# Reading an arginine-rich face: binder edits against an ArsR regulator

An arginine on one of the target's strands sets the tone of this site: it is long and positively charged, and two more arginines sit nearby. A binder here has to answer that charge while also covering the less polar surface around it.

The target is the regulatory protein ArsR from Spiribacter, a member of a family of bacterial DNA-binding transcription regulators. The sequence used may be one domain of it.

Target: MAQNKSMELIAQYFRVLGDAQRLRILHCLRSGEHTVGQIAELTGANQSNVSKHLALLRSSGLVGRRQEGNRAWFGITAPFIFELCEIVCDGARERLEHERSQLALID

The binder is a 75-residue miniprotein.

Starting design: MSEIEITRIALNIARDLYRALKRRIENGEPPPSSPNGEKLEKILAEFDTPEEALYFLEDRIDFLEEKLEELEAEQ

Modelled complex:
């Protein structure tokens, strides 16, 4: 039944997205495809860490790998993820501003 | 040892691990009783599924090949 499969997939997306470094990698990929080395440079993460997170993103279907010559390129294959991240970022910003206002009242 | 030699060794190890894991997934082969078998078990412990570990090894090979190419071009 497709509904149970859909809930499992949705849960998997949230589990995979629940990591700050994976979100940084996805943010990198908004501008286009990148190699593992480019992602490591842009995020400041070591290569092994980037490869680990890319593996999880690929397994979930959010990122794809494309071979071109001697280079492998990684890109977002599920563009809806940008809208989801934007909604969550907006909510996080509102929460941080609320917490800042509460701290100012306590002082 | 040169950075090129270190990178080649790391690449060969990653390729060996990738092939061993792929054979385990396809044929159910037991792990080798070597240091590479222990490394493979550590990698598998980092992931929920063997397929994720296989993607990790593929991505690591991709990086090491890229690094080796850059190093060779700098000579």
């Amino acid at each position: 039944m497709a509904q149970n499969k859909s809930m499992e997939l949705i849960a998997q997306y949230f589990r995979v997205l629940g990591d700050a470094q994976r979100l940084r990698i996805l943010h990198c990929l908004r501008s286009g495809e990148h190699t593992v080395g480019q992602i490591a440079e842009l995020t400041g993460a070591n290569q092994s860490n980037v490869s680990k997170h890319l593996a999880l993103l690929r397994s979930s279907g959010l990122v794809g790998r494309r071979q071109e010559g001697n280079r492998a390129w990684f890109g977002i294959t599920a563009p809806f993820i940008f809208e989801l991240c934007e909604i969550v970022c907006d909510g996080a910003r509102e929460r941080l501003e609320h917490e800042r206002s509460q701290l100012a009242l306590i002082d | 040892m040169s950075e090129i030699e270190i990178t080649r060794i790391a690449l060969n190890i990653a390729r060996d691990l990738y092939r061993a894991l792929k054979r385990r997934i396809e044929n159910g082969e037991p792990p080798p009783s070597s240091p590479n078998g222990e490394k493979l078990e550590k990698i598998l412990a980092e992931f929920d599924t063997p397929e994720e570990a296989l993607y990790f090894l593929e991505d690591r090979i991709d990086f090491l090949e890229e690094k080796l190419e850059e190093l060779e071009a700098e000579q």

The strand arginine is the target's Arg71; its companions are Arg58, on a helix, and Arg65, on another strand. The binder meets them mostly with its third helix. There, Glu58, Asp59, Asp62, Glu66 and Glu69 supply negative charge, while Tyr55, Phe56 and Phe63 supply aromatic surface. Phe47 adds another ring from a loop.

Every structure and every outcome below was computed by a prediction model; none has been tested at the bench. Each trial changed two binder residues and was compared with the incumbent, the best design so far.

## Trial 1: Phe56→Tyr + Arg60→Gln

Both edits fell on the binder's third helix. Phe56 lay against the target's Ser51 and Lys52, and Arg60 hydrogen-bonded to Gln47. The pair came out far behind in the prediction, so the starting design stayed the incumbent. The model settled on no trustworthy placement for the variant, so there are no new contacts to read and no way to say which edit did the harm.

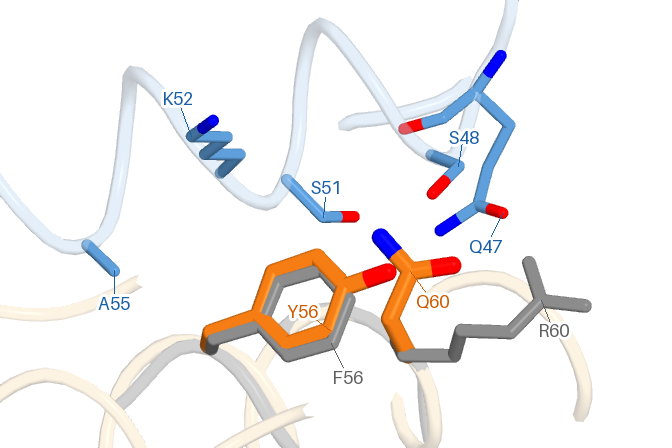
Phe56→Tyr and Arg60→Gln laid onto the earlier design's pose, old side chains gray, new ones orange, and target residues Gln47, Ser48, Ser51, Lys52 and Ala55 blue. These views use one predicted model apiece and draw its polar contacts as dashes; only those that persist from model to model count as bonds in the text.

## Trial 2: Glu66→Arg + Glu69→Val

Glu66 was a busy residue: it hydrogen-bonded to the target's Thr35 and to the backbone of Gly37, and it both packed against Arg71 and formed a salt bridge with it. Glu69 made a second salt bridge to Arg71. In the prediction this variant fell far behind, and the incumbent stood. Its pose was too uncertain to interpret. One likely factor is charge: the edits removed two negative groups near Arg71 and added a positive one.

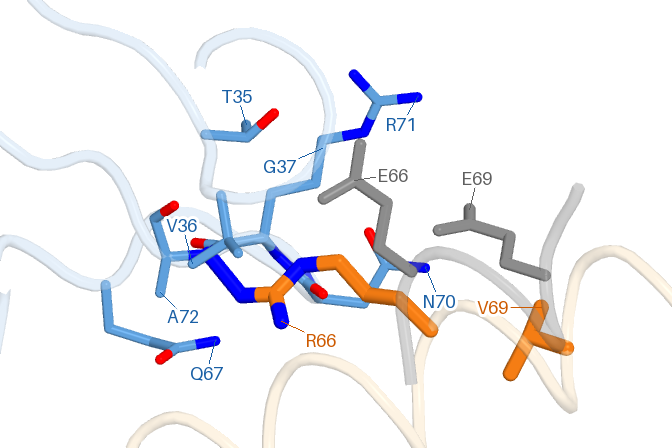
Glu66→Arg and Glu69→Val, with target residues Thr35, Val36, Gly37, Gln67, Asn70, Arg71 and Ala72.

## Trial 3: Arg60→Asn + Glu66→Gln

Here Arg60, the partner of the target's Gln47, became a shorter, neutral side chain. Glu66, with its contacts to Thr35, Gly37 and Arg71, kept nearly its shape but lost its charge. The result was again far behind the incumbent, which was retained. With no reliable pose, the contacts do not explain the drop or divide it between the two edits.

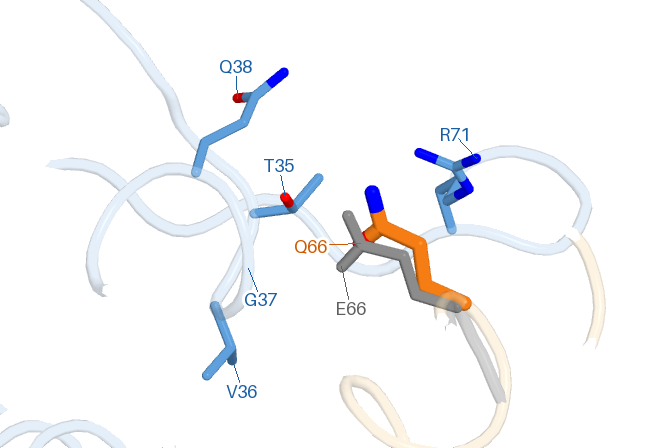
Glu66→Gln laid onto the earlier design's pose, near target residues Thr35, Val36, Gly37, Gln38 and Arg71.

## Trial 4: Glu52→Gln + Asp59→Ala

Glu52 packed against the target's Leu56 and Ser59. Asp59 touched Ser51 and Phe74 and formed a salt bridge with Arg58. This variant came out far ahead in the prediction and became the incumbent, carrying both edits forward.

Gln52 kept the old contacts. Ala59 kept only Ser51, and Glu66 lost its hydrogen bond to the Gly37 backbone. The gain therefore came despite fewer contacts. Perhaps a charged group beside the aromatic Phe74 had cost more than it returned, but the two edits were not separated.

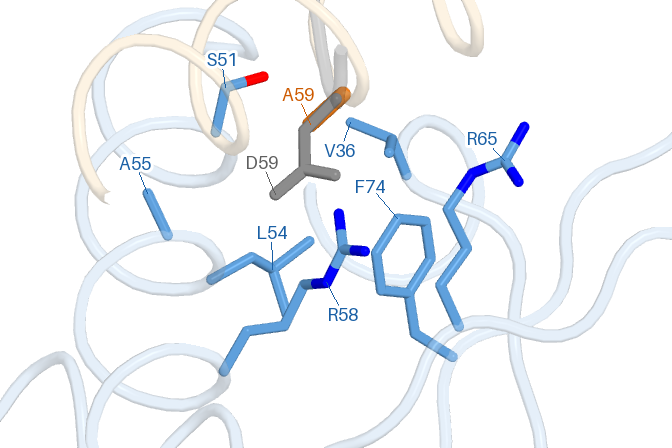
Asp59→Ala, with target residues Val36, Ser51, Leu54, Ala55, Arg58, Arg65 and Phe74.

## Trial 5: Tyr55→Phe + Glu66→Met

Tyr55 packed against the target's Ala55, Arg58 and Ser59. Glu66 still held Thr35 by a hydrogen bond and Arg71 by a salt bridge. The prediction put this variant level with the incumbent, which was kept.

Phe55 touched the same three residues, which suggests that the tyrosine's hydroxyl was contributing little. Met66 kept only its packing on Arg71, so in this pairing the lost polar contacts carried no visible net cost.

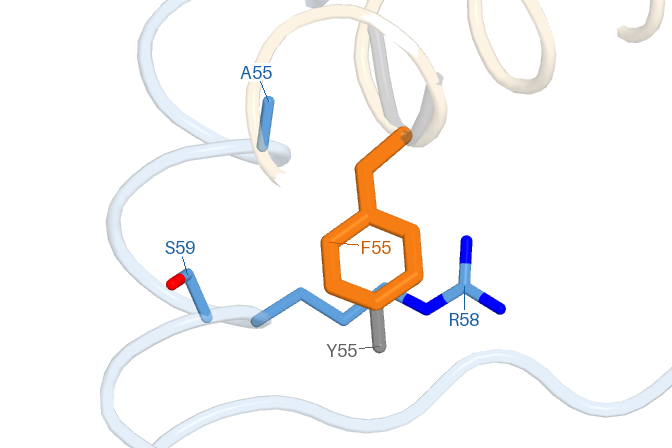
Tyr55→Phe, with target residues Ala55, Arg58 and Ser59.

## Trial 6: Phe47→Ser + Phe63→Gln

Two aromatic rings were replaced by polar side chains. Phe47, in the loop, covered the target's Lys52 and Leu56; Phe63, on the third helix, covered Val36, Gly37 and Gln47. The variant landed far behind, leaving the incumbent in place. No dependable pose emerged. The probable reason is the loss of nonpolar surface at two points at once.

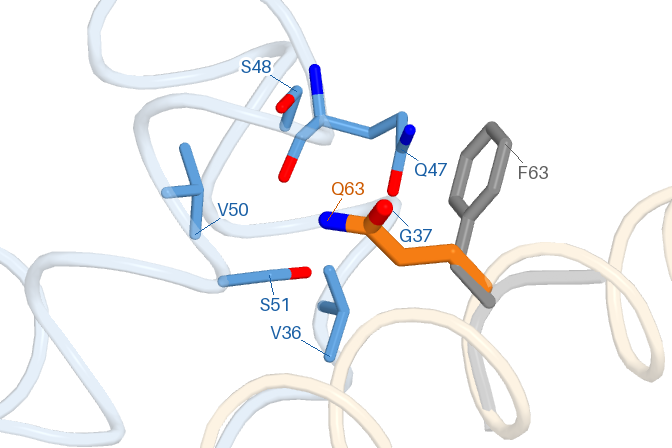
Phe63→Gln laid onto the earlier design's pose, near target residues Val36, Gly37, Gln47, Ser48, Val50 and Ser51.

## Trial 7: Tyr55→Arg + Phe63→His

Tyr55 rested on the target's Ala55, Arg58 and Ser59, and Phe63 on Val36, Gly37 and Gln47. The edits put a positive charge at the first position and a smaller, more polar ring at the second. The prediction placed them far behind, and the incumbent was unchanged. The modelled pose was again unreliable. An arginine facing the target's Arg58 would be expected to meet repulsion, though the histidine may share the blame.

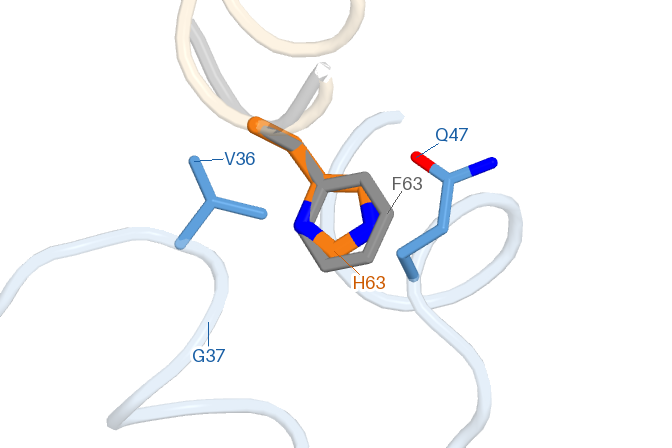
Phe63→His laid onto the earlier design's pose, with target residues Val36, Gly37 and Gln47.

## Trial 8: Gln52→Tyr + Phe63→Thr

Gln52, introduced in trial 4, packed against the target's Leu56 and Ser59; Phe63 still covered Val36, Gly37 and Gln47. One edit added bulk and the other removed it. The variant was far behind in the prediction, so the incumbent held. Its contacts could not be read with confidence. Threonine is much smaller than phenylalanine and probably leaves part of that patch uncovered, but Tyr52 cannot be cleared.

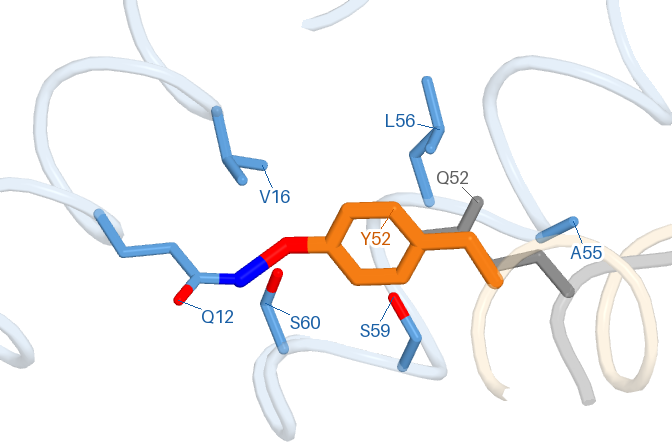
Gln52→Tyr, near target residues Gln12, Val16, Ala55, Leu56, Ser59 and Ser60.

## Trial 9: Tyr55→Leu + Phe56→Tyr

Tyr55 packed against the target's Ala55, Arg58 and Ser59, while Phe56 packed against Ser51 and Lys52. The variant came out plainly ahead and became the incumbent, with both edits carried forward.

Leu55 kept all three of its predecessor's contacts. Tyr56 kept its packing and gained a hydrogen bond to Ser48, a plausible benefit of adding a hydroxyl near a polar residue. Elsewhere, Gln52 gained a hydrogen bond to Ser59, Arg60 packed on Ser51, and Glu66 regained the Gly37 backbone. Tyr56 had also been part of trial 1's losing pair, so its value may depend on its neighbors.

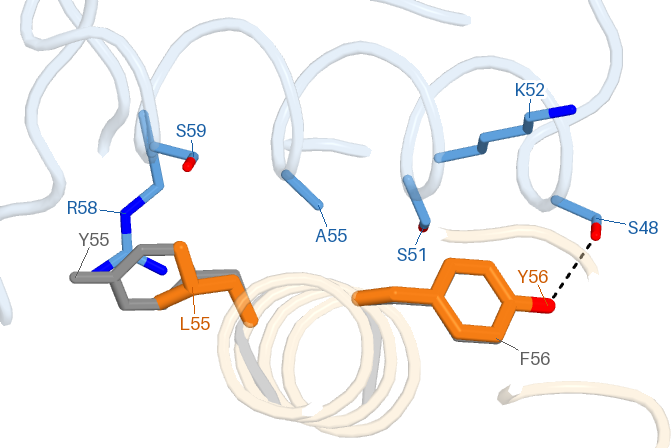
Tyr55→Leu and Phe56→Tyr, with target residues Ser48, Ser51, Lys52, Ala55, Arg58 and Ser59.

## Trial 10: Arg60→Lys + Glu66→Gln

Arg60 hydrogen-bonded to the target's Gln47 and packed on Gln47 and Ser51. Glu66 reached Thr35, the Gly37 backbone and Arg71. The outcome was a near tie, and the incumbent stayed.

Lys60 switched its hydrogen bond to Ser48, while Tyr56 lost its own bond there. Gln66 kept only its packing on Thr35 and Arg71. Other binder acids near Arg71 may have softened the loss of charge.

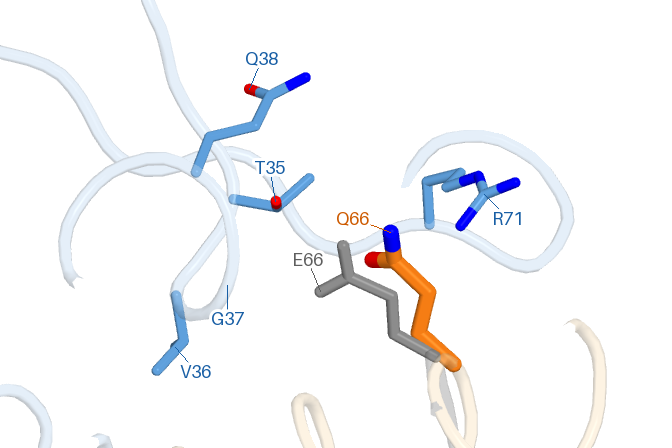
Glu66→Gln, with target residues Thr35, Val36, Gly37, Gln38 and Arg71.

## Trial 11: Asp62→Tyr + Glu66→Gln

Asp62 formed a salt bridge with the target's Arg65 and packed on Ala72; Glu66 had the same contacts as before trial 10. This pair finished far behind, and the incumbent was kept. The pose was not trustworthy. Since Gln66 had just been tolerated beside Lys60, suspicion leans toward losing the negative charge opposite Arg65, without proof.

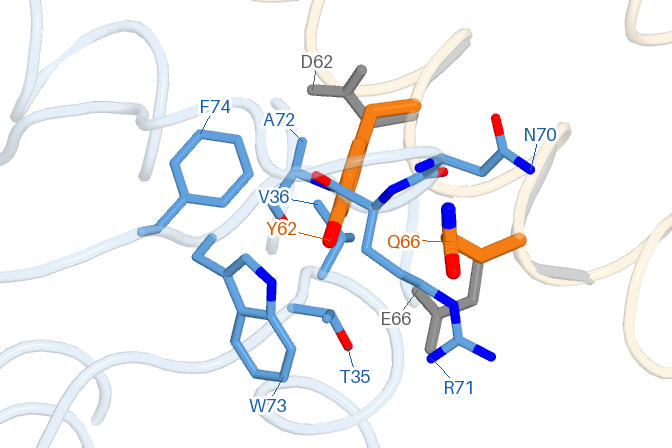
Asp62→Tyr and Glu66→Gln laid onto the earlier design's pose, near target residues Thr35, Val36, Asn70, Arg71, Ala72, Trp73 and Phe74.

## Trial 12: Glu69→Asp + Glu70→Ile

In the incumbent, both neighboring glutamates formed salt bridges with the target's Arg71. The variant dropped far behind in the prediction and was not adopted. Asp69 found no lasting partner on the target, and Ile70 packed instead against Glu8, Leu9 and Gln12. Glu66 also lost its hydrogen bond to the Gly37 backbone. Aspartate's shorter side chain may simply not reach Arg71.

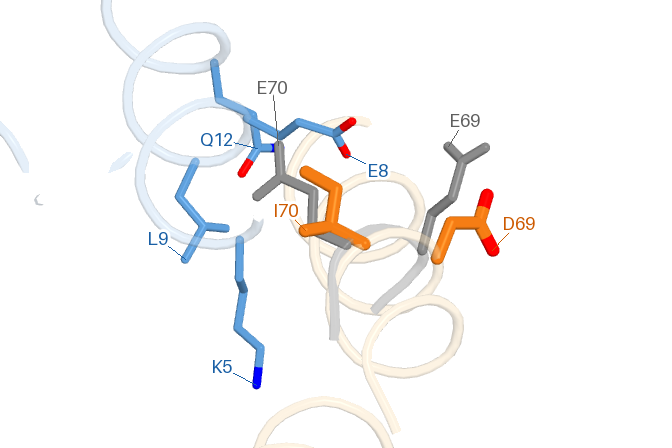
Glu69→Asp and Glu70→Ile, with the old binder laid onto the new pose and target residues Lys5, Glu8, Leu9 and Gln12.

## Trial 13: Glu46→Gln + Ala59→Met

Glu46, on the binder's second helix, had only a marginal contact with the target's Lys52. Ala59 packed on Ser51. The variant came out far behind, and the incumbent remained.

Gln46 was as marginal as its predecessor. Met59 touched more of the target than alanine had: Ser51, Leu54, Ala55, Arg58 and Phe74. Extra contact did not translate into a better prediction; the larger side chain may be crowded there. Glu66 again lost the Gly37 backbone.

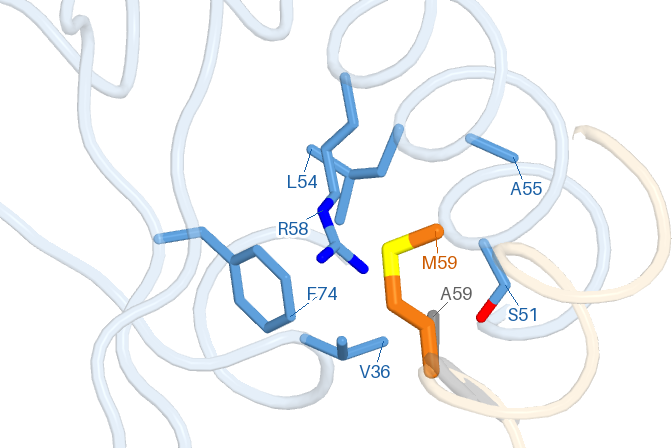
Ala59→Met, with target residues Val36, Ser51, Leu54, Ala55, Arg58 and Phe74.

## Trial 14: Phe47→Leu + Glu58→Ile

Phe47 covered the target's Lys52 and Leu56. Glu58 formed salt bridges with both Arg58 and Arg65 and packed on the latter. The prediction set this variant far behind, so the incumbent stood. No firm pose was available. Isoleucine cannot pair with either arginine's charge, which is a likely part of the cost, although the loss of the Phe47 ring may also matter.

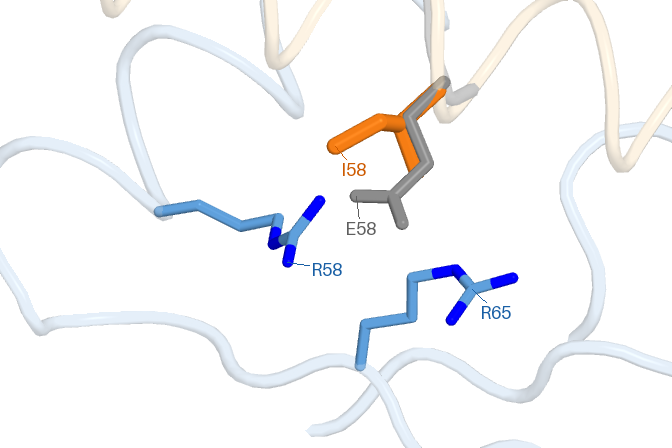
Glu58→Ile laid onto the earlier design's pose, with target residues Arg58 and Arg65.

## Trial 15: Arg60→Met + Glu70→Arg

Arg60 hydrogen-bonded to the target's Gln47 and packed on Gln47 and Ser51; Glu70 formed a salt bridge with Arg71. The variant matched the incumbent closely, and the incumbent was retained. Met60 packed on Gln47, Ser48 and Ser51, perhaps offsetting the lost hydrogen bond. Arg70 made no stable contact, so the salt bridge from position 70 appears dispensable in this pairing.

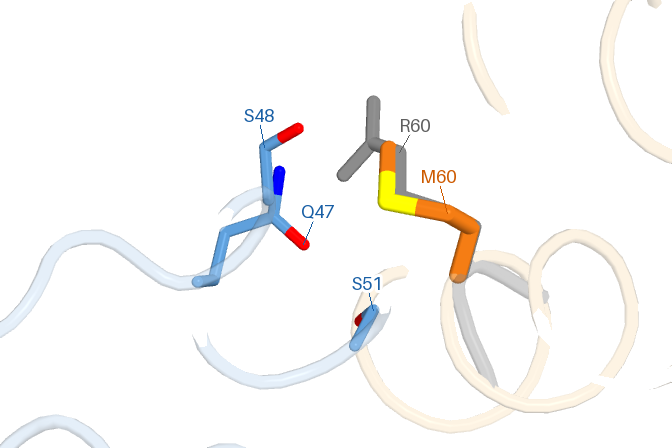
Arg60→Met, with target residues Gln47, Ser48 and Ser51.

## Trial 16: Leu55→Ser + Glu58→Val

Leu55 packed on the target's Ala55, Arg58 and Ser59, and Glu58 held Arg58 and Arg65 through salt bridges. The variant came out far behind, and the incumbent was kept. Ser55 touched Ala55 and hydrogen-bonded to Arg58, while Val58 only packed on Arg65. Glu66 lost the Gly37 backbone too. The likely cost is nonpolar surface at one position, charge at the other, or both.

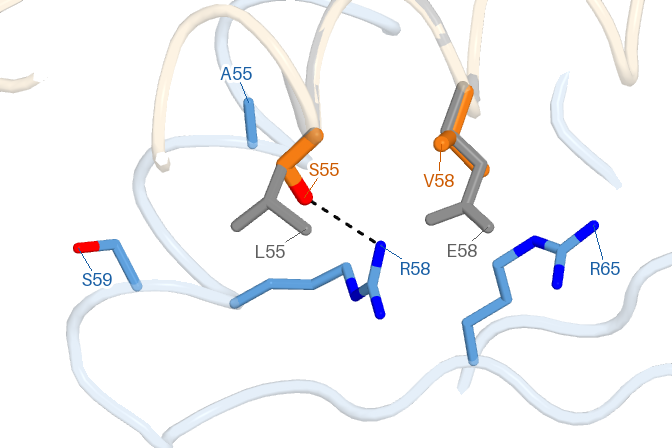
Leu55→Ser and Glu58→Val, with target residues Ala55, Arg58, Ser59 and Arg65.

## The final design

The overall best is the design from trial 9, which carries Glu52→Gln, Asp59→Ala, Tyr55→Leu and Phe56→Tyr. It came out far ahead of the starting design in the prediction, with a confidently modelled interface.

Final design: MSEIEITRIALNIARDLYRALKRRIENGEPPPSSPNGEKLEKILAEFDTPEQALLYLEARIDFLEEKLEELEAEQ

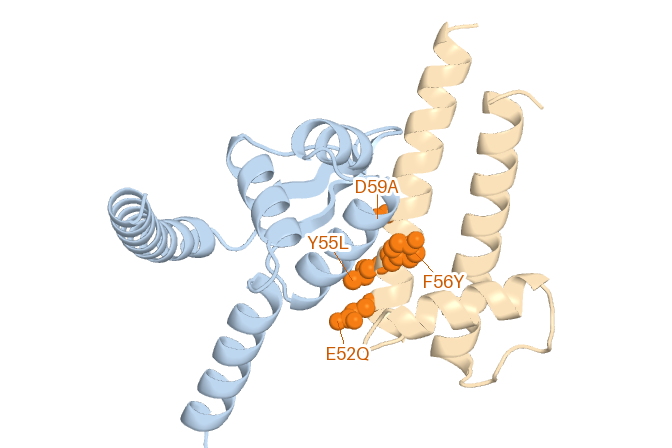
The whole final complex, target pale blue and binder pale orange, with the side chains that differ from the start as orange spheres.

## What this target wants from a binder

The predictions favor negative charge placed where the target's arginines can use it. Glu58 serves Arg58 and Arg65, Asp62 serves Arg65, and Glu69 serves Arg71; every variant that altered one of these fell far behind, though always with a second edit. More acid is not automatically better: the best design lacks Asp59. Positions 66 and 70 look more forgiving. Met66, and Gln66 in one of three pairings, held level, as did Arg70 in its single pairing. Arg66 appeared only in a losing pair.

Nonpolar surface matters alongside charge. Phe63 is best left alone on present evidence, since glutamine, histidine and threonine all appeared in losing pairs. Phe47 deserves similar caution after serine and leucine. Position 55 suits a nonpolar side chain such as leucine or phenylalanine, while arginine and serine fared badly in their pairs.

The remaining positions call for fit. Tyrosine at 56 can combine packing with a hydrogen bond to Ser48, but it did well only alongside Leu55. Position 59 favors small alanine over bulky methionine, and position 52 favors glutamine over tyrosine, again judged from pairs. Position 60 accepted lysine and methionine, whereas glutamine and asparagine lost in the original background for reasons that remain unclear.